Student: The target is the bacterial ATP-dependent Clp protease adapter protein ClpS: MSPDPHEDLGDVLTEPTQKTERPRMFKVLLHNDDYTTMEFVVGVLQRVFNKSVPEATRIMLNVHNRGVGVAGVYTAEVAETKIETVHSMAQADGFPLKCSMEPE

The starting antibody Fv, numbered sequentially along each chain, is: VH: QITLKESGPTLVKPTQTLTLTCSFSGFSLSDDDTVVGWIRQPPGKALEWLALILSGGQKFHTTSLKTRLTISKDTSKNQVVLTMTNMDPVDTATYYCARFRSTPGRRRAGIDIWGQGTTVTVSS VL: ELVLTQPPSVSAAPGQKVTISCSGSSSKFVDYEVSWYQQLPGTAPKLLIYDNSKRLSGIPDRFSGSKSGTSATLGITGLQTGDEADYYCGTGDKFSPQYVFGGGTELTVL

The two are predicted to dock like this:
């Protein structure tokens, strides 16, 4: 039987606490280049990262003005999938847009 | 030493296709931020950008000439090729190959290394 | 489609200062990085200034660049007869991936 209800994992056996098992999170970054249009970047932020038009525009301006913008924060597997989707969309439209991830 | 040199015909008849080759050394198109392109200058007139190609193979052309221009690369030979169809006397110009500077994460659209240029005359 | 407008010519005496303007036809030009090129007679252009105000290595500090609003400026102080050339501004249009040059400015040193 799980021992102490307060100091032992056992007192929450029926309901795991997510705040003690939070997965490692990663920022997904979009990188500026001289050839990808601002309209395409906004479109990526809306379709892949579910950003509203105002938020997508703000992030796009960060990419343009600062060289990089944070598109969102996700678990490793989700971040990898979004990166792959961004690169596939960019390739299909003939743009060199780069997307990467780094630990938060 | 970084160099670029244009080669191709100096005389072309109207309606013919012009093919120009840019041969370069001191850098490679396999480098991630490398861009090579073409600019022309009719006698006594302004510079006009024509086309460029990125290390990843992406291509961009001036809108007014897009249907007449083709740009390609051969990374193993350090060459970029420009083809322009249906030449006309108004296309008489000096054609330059050049490196367009770009850095990851920042926009810097300077053209930092230019070839010496090759003059192409379009005449019957 | 962005158009860059430069005066056709400027002139000044040796030792003086001259400025060459480059005006963009679109309000979006405010966010673009301007480069400046010098073309001496009979030669290929060479890059002087990039990213609005940064000098390429080896360019004397009497060449300067600035940008405010929809206008960019090349400044040349201590003017020398060897500065007599055509000067072009250029930029990448970030809404249609085009590179655009101004019409050029002929500098005469009198």
């Amino acid at each position: 039987m799980s021992p102490d209800p307060h100091e032992d994992l056992g007192d929450v056996l029926t309901e795991p606490t997510q705040k003690t098992e939070r997965p490692r999170m990663f920022k997904v970054l979009l990188h500026n280049d001289d050839y990808t249009t601002m309209e395409f970047v906004v479109g990526v932020l809306q379709r892949v990262f579910n950003k509203s038009v105002p938020e997508a525009t703000r992030i796009m301006l960060n990419v343009h003005n600062r060289g990089v913008g944070v598109a969102g924060v996700y678990t490793a597997e989700v971040a990898e999938t979004k990166i792959e989707t961004v690169h596939s969309m960019a390739q299909a439209d003939g743009f060199p847009l780069k997307c990467s991830m780094e630990p938060e | 030493q970084i160099t670029l040199k244009e080669s191709g015909p100096t005389l072309v008849k109207p309606t013919q296709t012009l093919t120009l080759t840019c041969s370069f050394s001191g850098f490679s198109l396999s480098d991630d931020d490398t861009v090579v392109g073409w600019i022309r200058q009719p006698p006594g007139k302004a510079l006009e950008w024509l086309a460029l190609i990125l290390s990843g193979g992406q291509k961009f052309h001036t809108t007014s000439l897009k249907t007449r221009l083709t740009i390609s690369k051969d990374t193993s030979k350090n060459q970029v090729v420009l083809t322009m169809t249906n030449m006309d006397p108004v296309d008489t110009a000096t054609y330059y190959c050049a490196r367009f500077r770009s850095t990851p994460g920042r926009r810097r659209a300077g053209i930092d290394i230019w070839g010496q240029g090759t003059t192409v005359t379009v005449s019957s | 489609e962005l158009v860059l407008t430069q005066p056709p010519s400027v002139s000044a005496a040796p030792g003086q200062k001259v400025t060459i303007s480059c005006s963009g036809s679109s309000s979006k030009f405010v966010d673009y990085e301007v480069s400046w090129y010098q073309q001496l007679p009979g030669t290929a252009p060479k890059l002087l200034i990039y990213d609005n105000s940064k000098r390429l290595s080896g360019i004397p500090d009497r060449f300067s660049g600035s940008k405010s609003g929809t206008s960019a400026t090349l400044g040349i102080t201590g003017l020398q007869t060897g500065d007599e050339a055509d000067y072009y501004c250029g930029t990448g249009d970030k809404f249609s991936p085009q590179y655009v040059f101004g019409g050029g400015t002929e500098l005469t040193v009198l």

Tutor: All structures and binding effects here are computed predictions, not experimental measurements.

Student: What does VH Val35Ile + VH Arg106Tyr do?

Tutor: Predicted binding is weaker, so the starting design stays. VH Val35 in CDR-H1 rests against target Tyr35, while VH Arg106 in CDR-H3 grazes target Asn32 and Asp34. The mutant cannot be placed reliably on ClpS, so its contacts are unknown and neither mutation can be singled out.

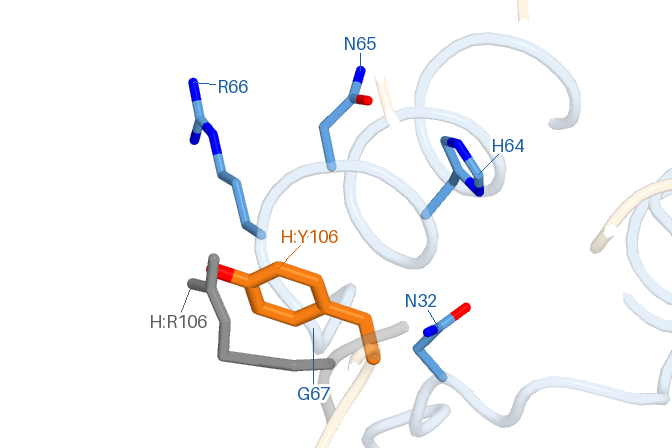
VH Arg106Tyr near target Asn32 and His64, with the old side chain gray, the new one orange and target residues blue. Only one of the repeated predictions is pictured each time, with dashes for its possible hydrogen bonds; the text goes by what most predictions agree on, which may be fewer bonds.

Student: And VH Phe100Arg + VH Arg107Glu, both in CDR-H3?

Tutor: The modelled interface deteriorates. Originally, VH Phe100 brushes target Tyr35, and VH Arg107 lies against target Asn32 and His64. Introducing a negative charge near a loop carrying target Asp33 and Asp34 may be unfavorable, but the mutant's position is too uncertain to tell.

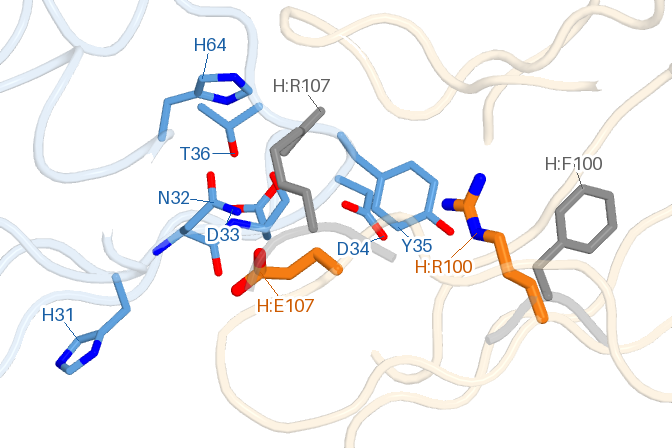
VH Phe100Arg + VH Arg107Glu, overlaid on the earlier design's pose, near target Asn32, Tyr35 and His64.

Student: How does VH Phe60Ile + VL Phe95Leu fare?

Tutor: It is predicted to be harmful. VH Phe60 in CDR-H2 contacts target Tyr35 and Phe95, while the binder's own VL Phe95 in CDR-L3 meets target Met38. Smaller aliphatic side chains may cover these residues less well, though no dependable binding geometry emerges.

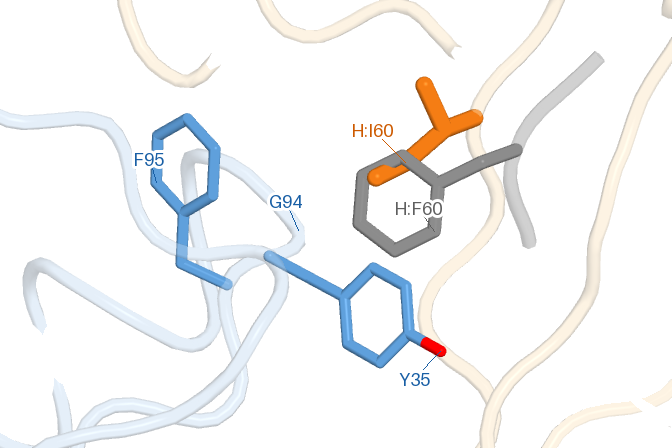
VH Phe60Ile beside target Tyr35, Gly94 and Phe95.

Student: What about VH Phe60Arg + VL Pro97Ser?

Tutor: Predicted binding is weaker than the start's. A charge replaces the ring beside target Tyr35 and Phe95, and CDR-L3 loses a proline that touches target Tyr35 and Thr37. With no trustworthy placement of the mutant, the contacts cannot show which matters.

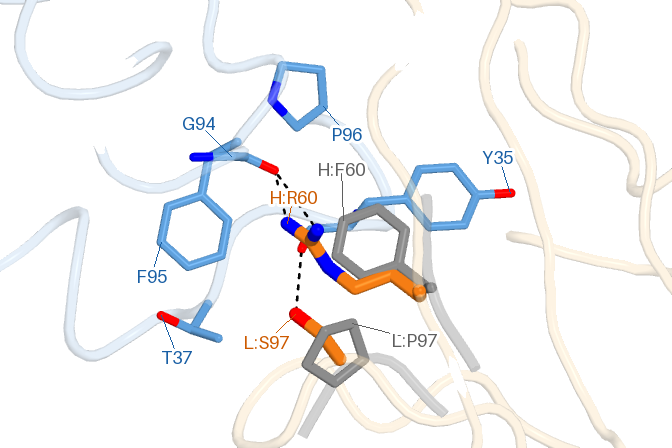
VH Phe60Arg + VL Pro97Ser near target Tyr35, Thr37 and Phe95.

Student: What happens with VL Asp31Leu + VL Pro97Ser?

Tutor: The modelled interface improves greatly, making this the best design so far. In CDR-L1, VL Leu31 keeps the backbone hydrogen bond to target His64 and adds packing against target Met38 and Leu61, hydrophobic helix residues that plausibly suit leucine better than aspartate. VL Ser97 trades proline's packing for a hydrogen bond to the backbone of target Tyr35. Elsewhere, VL Phe95 reaches target Glu39, and VH Arg107 leaves target His64. Both mutations carry forward.

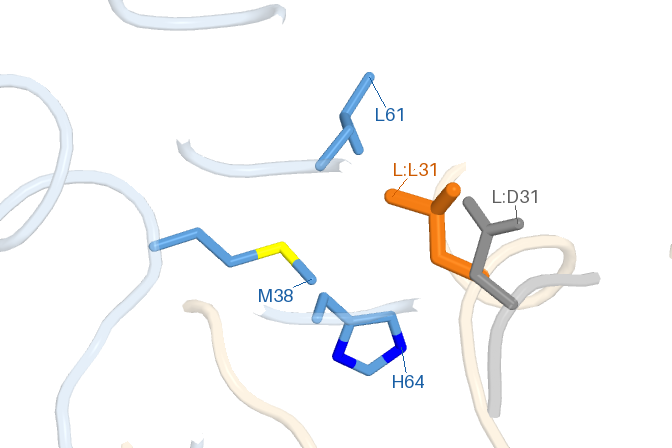
VL Asp31Leu beside target Met38, Leu61 and His64.

Student: From there, what does VH Phe100Leu + VL Leu31Ser do?

Tutor: Predicted binding is much weaker. VL Ser31 retains the backbone bond to target His64 but gives up target Met38 and Leu61. That seems the likelier cause, since either residue at VH 100 only skims target Tyr35. New hydrogen bonds from VH Ser102 and Arg108 to target Asp34 do not compensate.

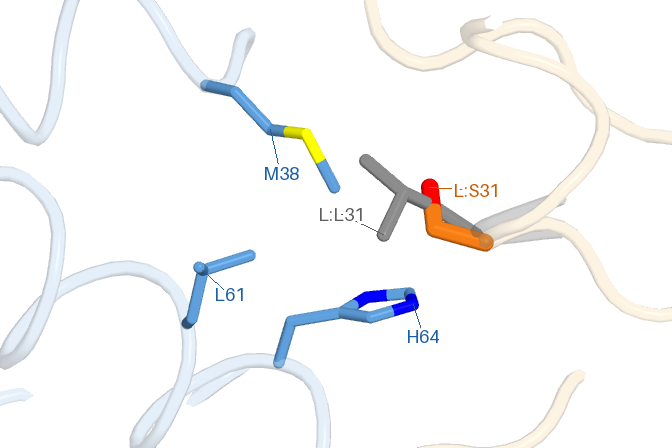
VL Leu31Ser with target Met38, Leu61 and His64.

Student: And VH Arg107Lys + VL Gly92Ile?

Tutor: The pair is predicted to be helpful and joins the best design so far. Neither old residue holds a steady contact. Now VH Lys107 leans on target Asn65, and VL Ile92 in CDR-L3 fits against target Asp34 and Tyr35, although VL Phe95 loses target Glu39. Isoleucine may fill space that glycine leaves empty, but either mutation could supply the benefit.

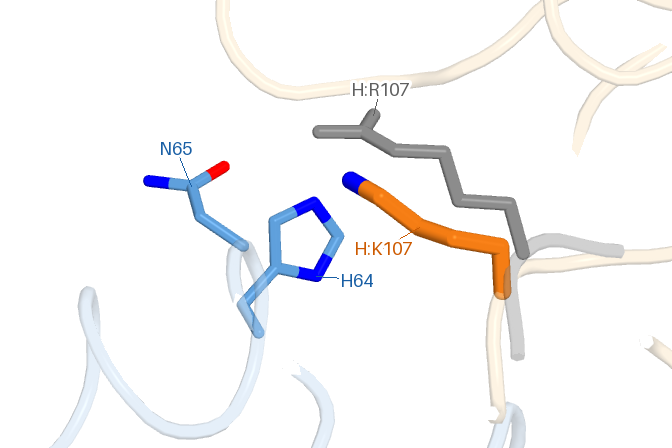
VH Arg107Lys near target His64 and Asn65.

Student: How about VH Val35Gly + VH Arg101Lys?

Tutor: Predicted binding is about the same, and neither mutation is kept. Glycine removes valine's contact with target Tyr35, and VH Lys107 stops packing against target Asn65, so these contacts appear dispensable. VH 101 in CDR-H3 has no lasting target contact with either side chain.

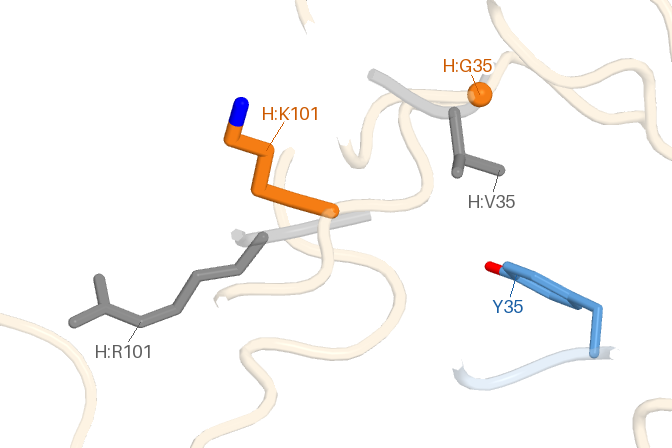
VH Val35Gly + VH Arg101Lys shown with target Tyr35.

Student: What comes of VL Phe95Val + VL Ser97Thr?

Tutor: Predicted binding is stronger, and this becomes the best design so far. VL Thr97 keeps serine's hydrogen bond to the backbone of target Tyr35 and also packs against that residue, plausibly through its extra methyl group. VL Val95 gives up target Met38 and only grazes target Thr37, while VL Glu33 loses a hydrogen bond to target His64. Threonine offers the clearer explanation, but its effect is not isolated.

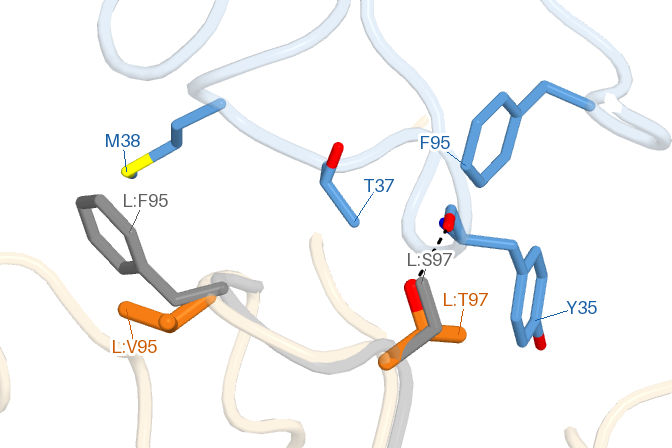
VL Phe95Val + VL Ser97Thr near target Tyr35, Thr37 and Met38.

Student: What about VL Ile92Tyr + VL Val95Leu?

Tutor: The modelled interface deteriorates sharply. VL Tyr92 still contacts target Asp34 and Tyr35, even adding a hydrogen bond to the latter, and VL 95 stays marginal at target Thr37. However, VH Arg106 loses its backbone hydrogen bond to target Asn32. Perhaps the bulky ring disturbs the neighboring fit.

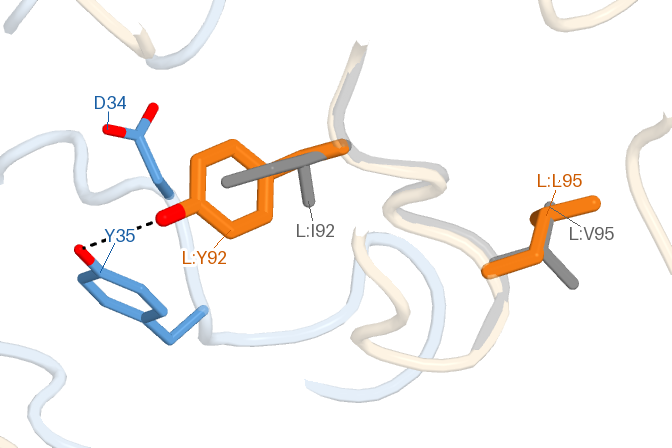
VL Ile92Tyr + VL Val95Leu with target Asp34 and Tyr35.

Student: And VH Phe60Leu + VL Lys94Tyr?

Tutor: This is predicted to be very harmful. In the best design so far, VL Lys94 in CDR-L3 hydrogen-bonds to target Asn32, His64 and the Asp33 backbone, packs against target Asp34 and Met38, and pairs backbones with that methionine. Tyrosine is unlikely to reproduce that network, and VH 60 loses its ring too. The mutant has no reliable bound arrangement, so blame cannot be divided.

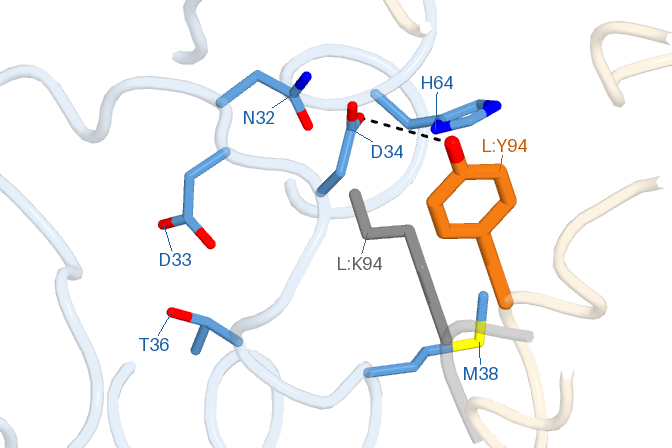
VL Lys94Tyr among target Asn32, Asp33, Asp34, Met38 and His64.

Student: How does VL Leu31Asp + VL Val95Ile compare?

Tutor: Predicted binding is weaker. Like serine, aspartate at VL 31 preserves the backbone bond to target His64 but loses target Met38 and Leu61. VL Ile95 merely brushes target Thr37, as valine does, so the lost hydrophobic packing is again the probable cause.

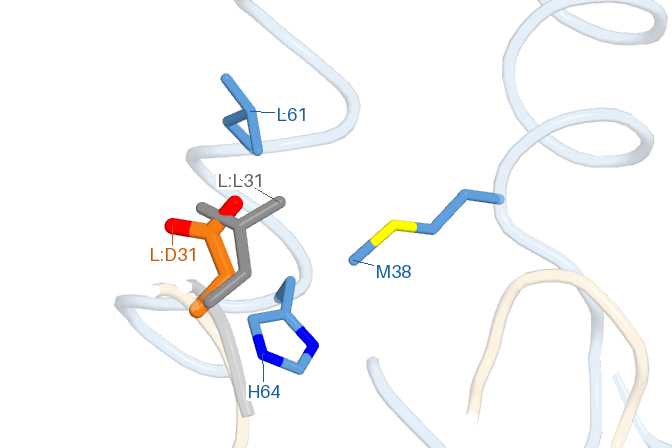
VL Leu31Asp beside target Met38, Leu61 and His64.

Student: What does VH Phe100Arg + VH Lys107Arg do?

Tutor: It is predicted to be harmless but no better, and is not kept. VH Arg100 replaces a glancing touch on target Tyr35 with a hydrogen bond, and both it and VH Arg108 form salt bridges with target Asp34. VH 107 shifts its current hydrogen bond from the backbone of target Asn65 to that of His64. The cost of stripping water from charged groups may offset the new bonds.

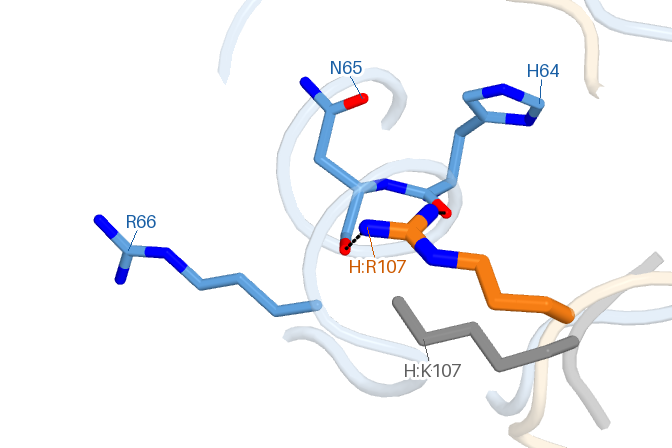
VH Lys107Arg near target His64, Asn65 and Arg66.

Student: And VH Phe60Gln + VL Ile92Arg?

Tutor: Here the modelled interface deteriorates. VH Gln60 still touches target Tyr35 and bonds to its backbone, but loses target Phe95. Meanwhile VL Thr97 loses both its bond and its packing with target Tyr35. VL Arg92 keeps isoleucine's packing partners, though its charge and length could also contribute.

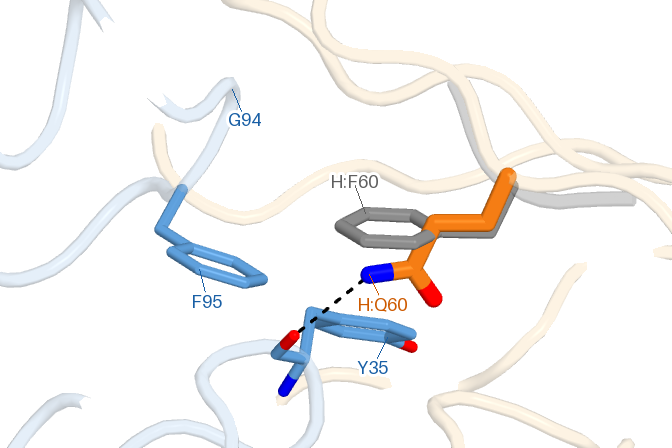
VH Phe60Gln beside target Tyr35, Gly94 and Phe95.

Student: What happens with VH Arg106Gly + VL Ile92Phe?

Tutor: Predicted binding is far weaker. The backbone bond to target Asn32 passes from VH 106 to VH Gly105, and VL Phe92 still meets target Asp34 and Tyr35. But VL Lys94 loses its hold on target Met38 and its hydrogen bond to target His64. Crowding by the ring, a looser CDR-H3, or both may be responsible.

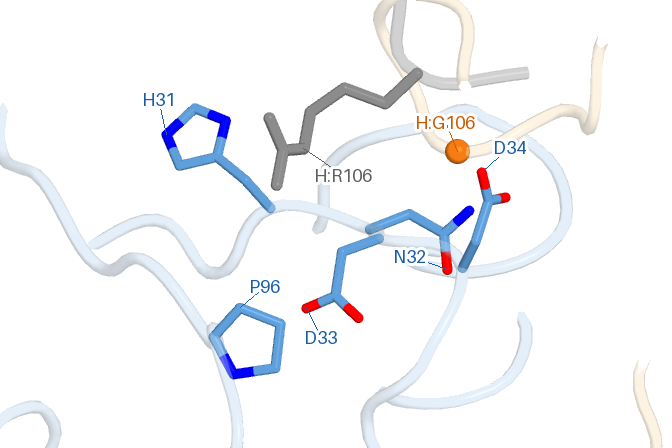
VH Arg106Gly near target Asn32, Asp33 and Asp34.

Student: How about VL Ile92Arg + VL Thr97Ser?

Tutor: The pair is predicted to be harmful. VL Arg92 retains the packing and adds a hydrogen bond to the backbone of target Asp34. VL Ser97 keeps its bond to target Tyr35 but no longer packs there. Snug nonpolar contact may matter more here than another polar bond.

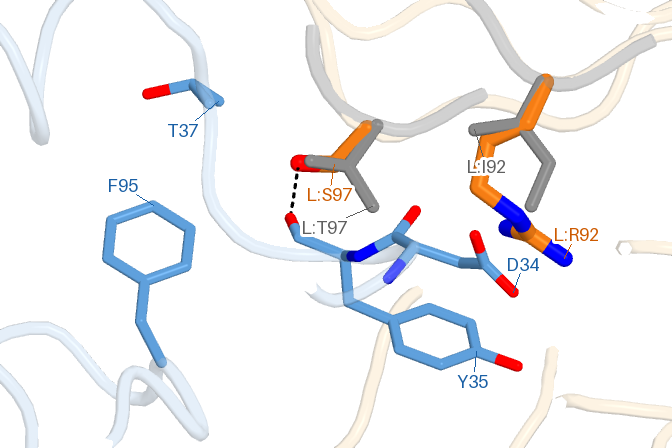
VL Ile92Arg + VL Thr97Ser with target Asp34, Tyr35 and Thr37.

Student: Which design ranks highest overall?

Tutor: Relative to the start, it carries VH Arg107Lys + VL Asp31Leu + VL Gly92Ile + VL Phe95Val + VL Pro97Thr. Its predicted binding is much stronger, and its interface is modelled with confidence. Its sequence is: VH: QITLKESGPTLVKPTQTLTLTCSFSGFSLSDDDTVVGWIRQPPGKALEWLALILSGGQKFHTTSLKTRLTISKDTSKNQVVLTMTNMDPVDTATYYCARFRSTPGRKRAGIDIWGQGTTVTVSS VL: ELVLTQPPSVSAAPGQKVTISCSGSSSKFVLYEVSWYQQLPGTAPKLLIYDNSKRLSGIPDRFSGSKSGTSATLGITGLQTGDEADYYCGTIDKVSTQYVFGGGTELTVL

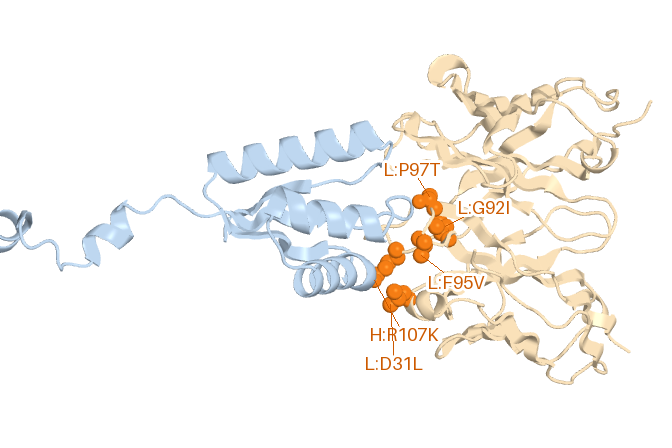
The whole final complex, with ClpS pale blue, the binder pale orange and side chains that differ from the start as orange spheres.

Student: So what does ClpS want from a binder?

Tutor: The predictions favor close packing around target Tyr35: phenylalanine at VH 60, isoleucine at VL 92, and threonine at VL 97, which also bonds to the target backbone. VH Leu52, Leu54 and Gln58 extend that surface toward target Pro96. They also favor leucine at VL 31 against target Met38 and Leu61, and lysine at VL 94 for hydrogen bonds to target Asn32, Asp33 and His64. VH 107 appears to accept lysine or arginine, and VH 35 and 101 look tolerant.

Because the mutations come in pairs, these preferences are inferences. With that caution, the predictions favor avoiding small polar residues at VL 31, aromatic rings or arginine at VL 92, and replacement of VH Phe60 or VL Lys94. Extra hydrogen bonds and salt bridges do not by themselves ensure stronger predicted binding.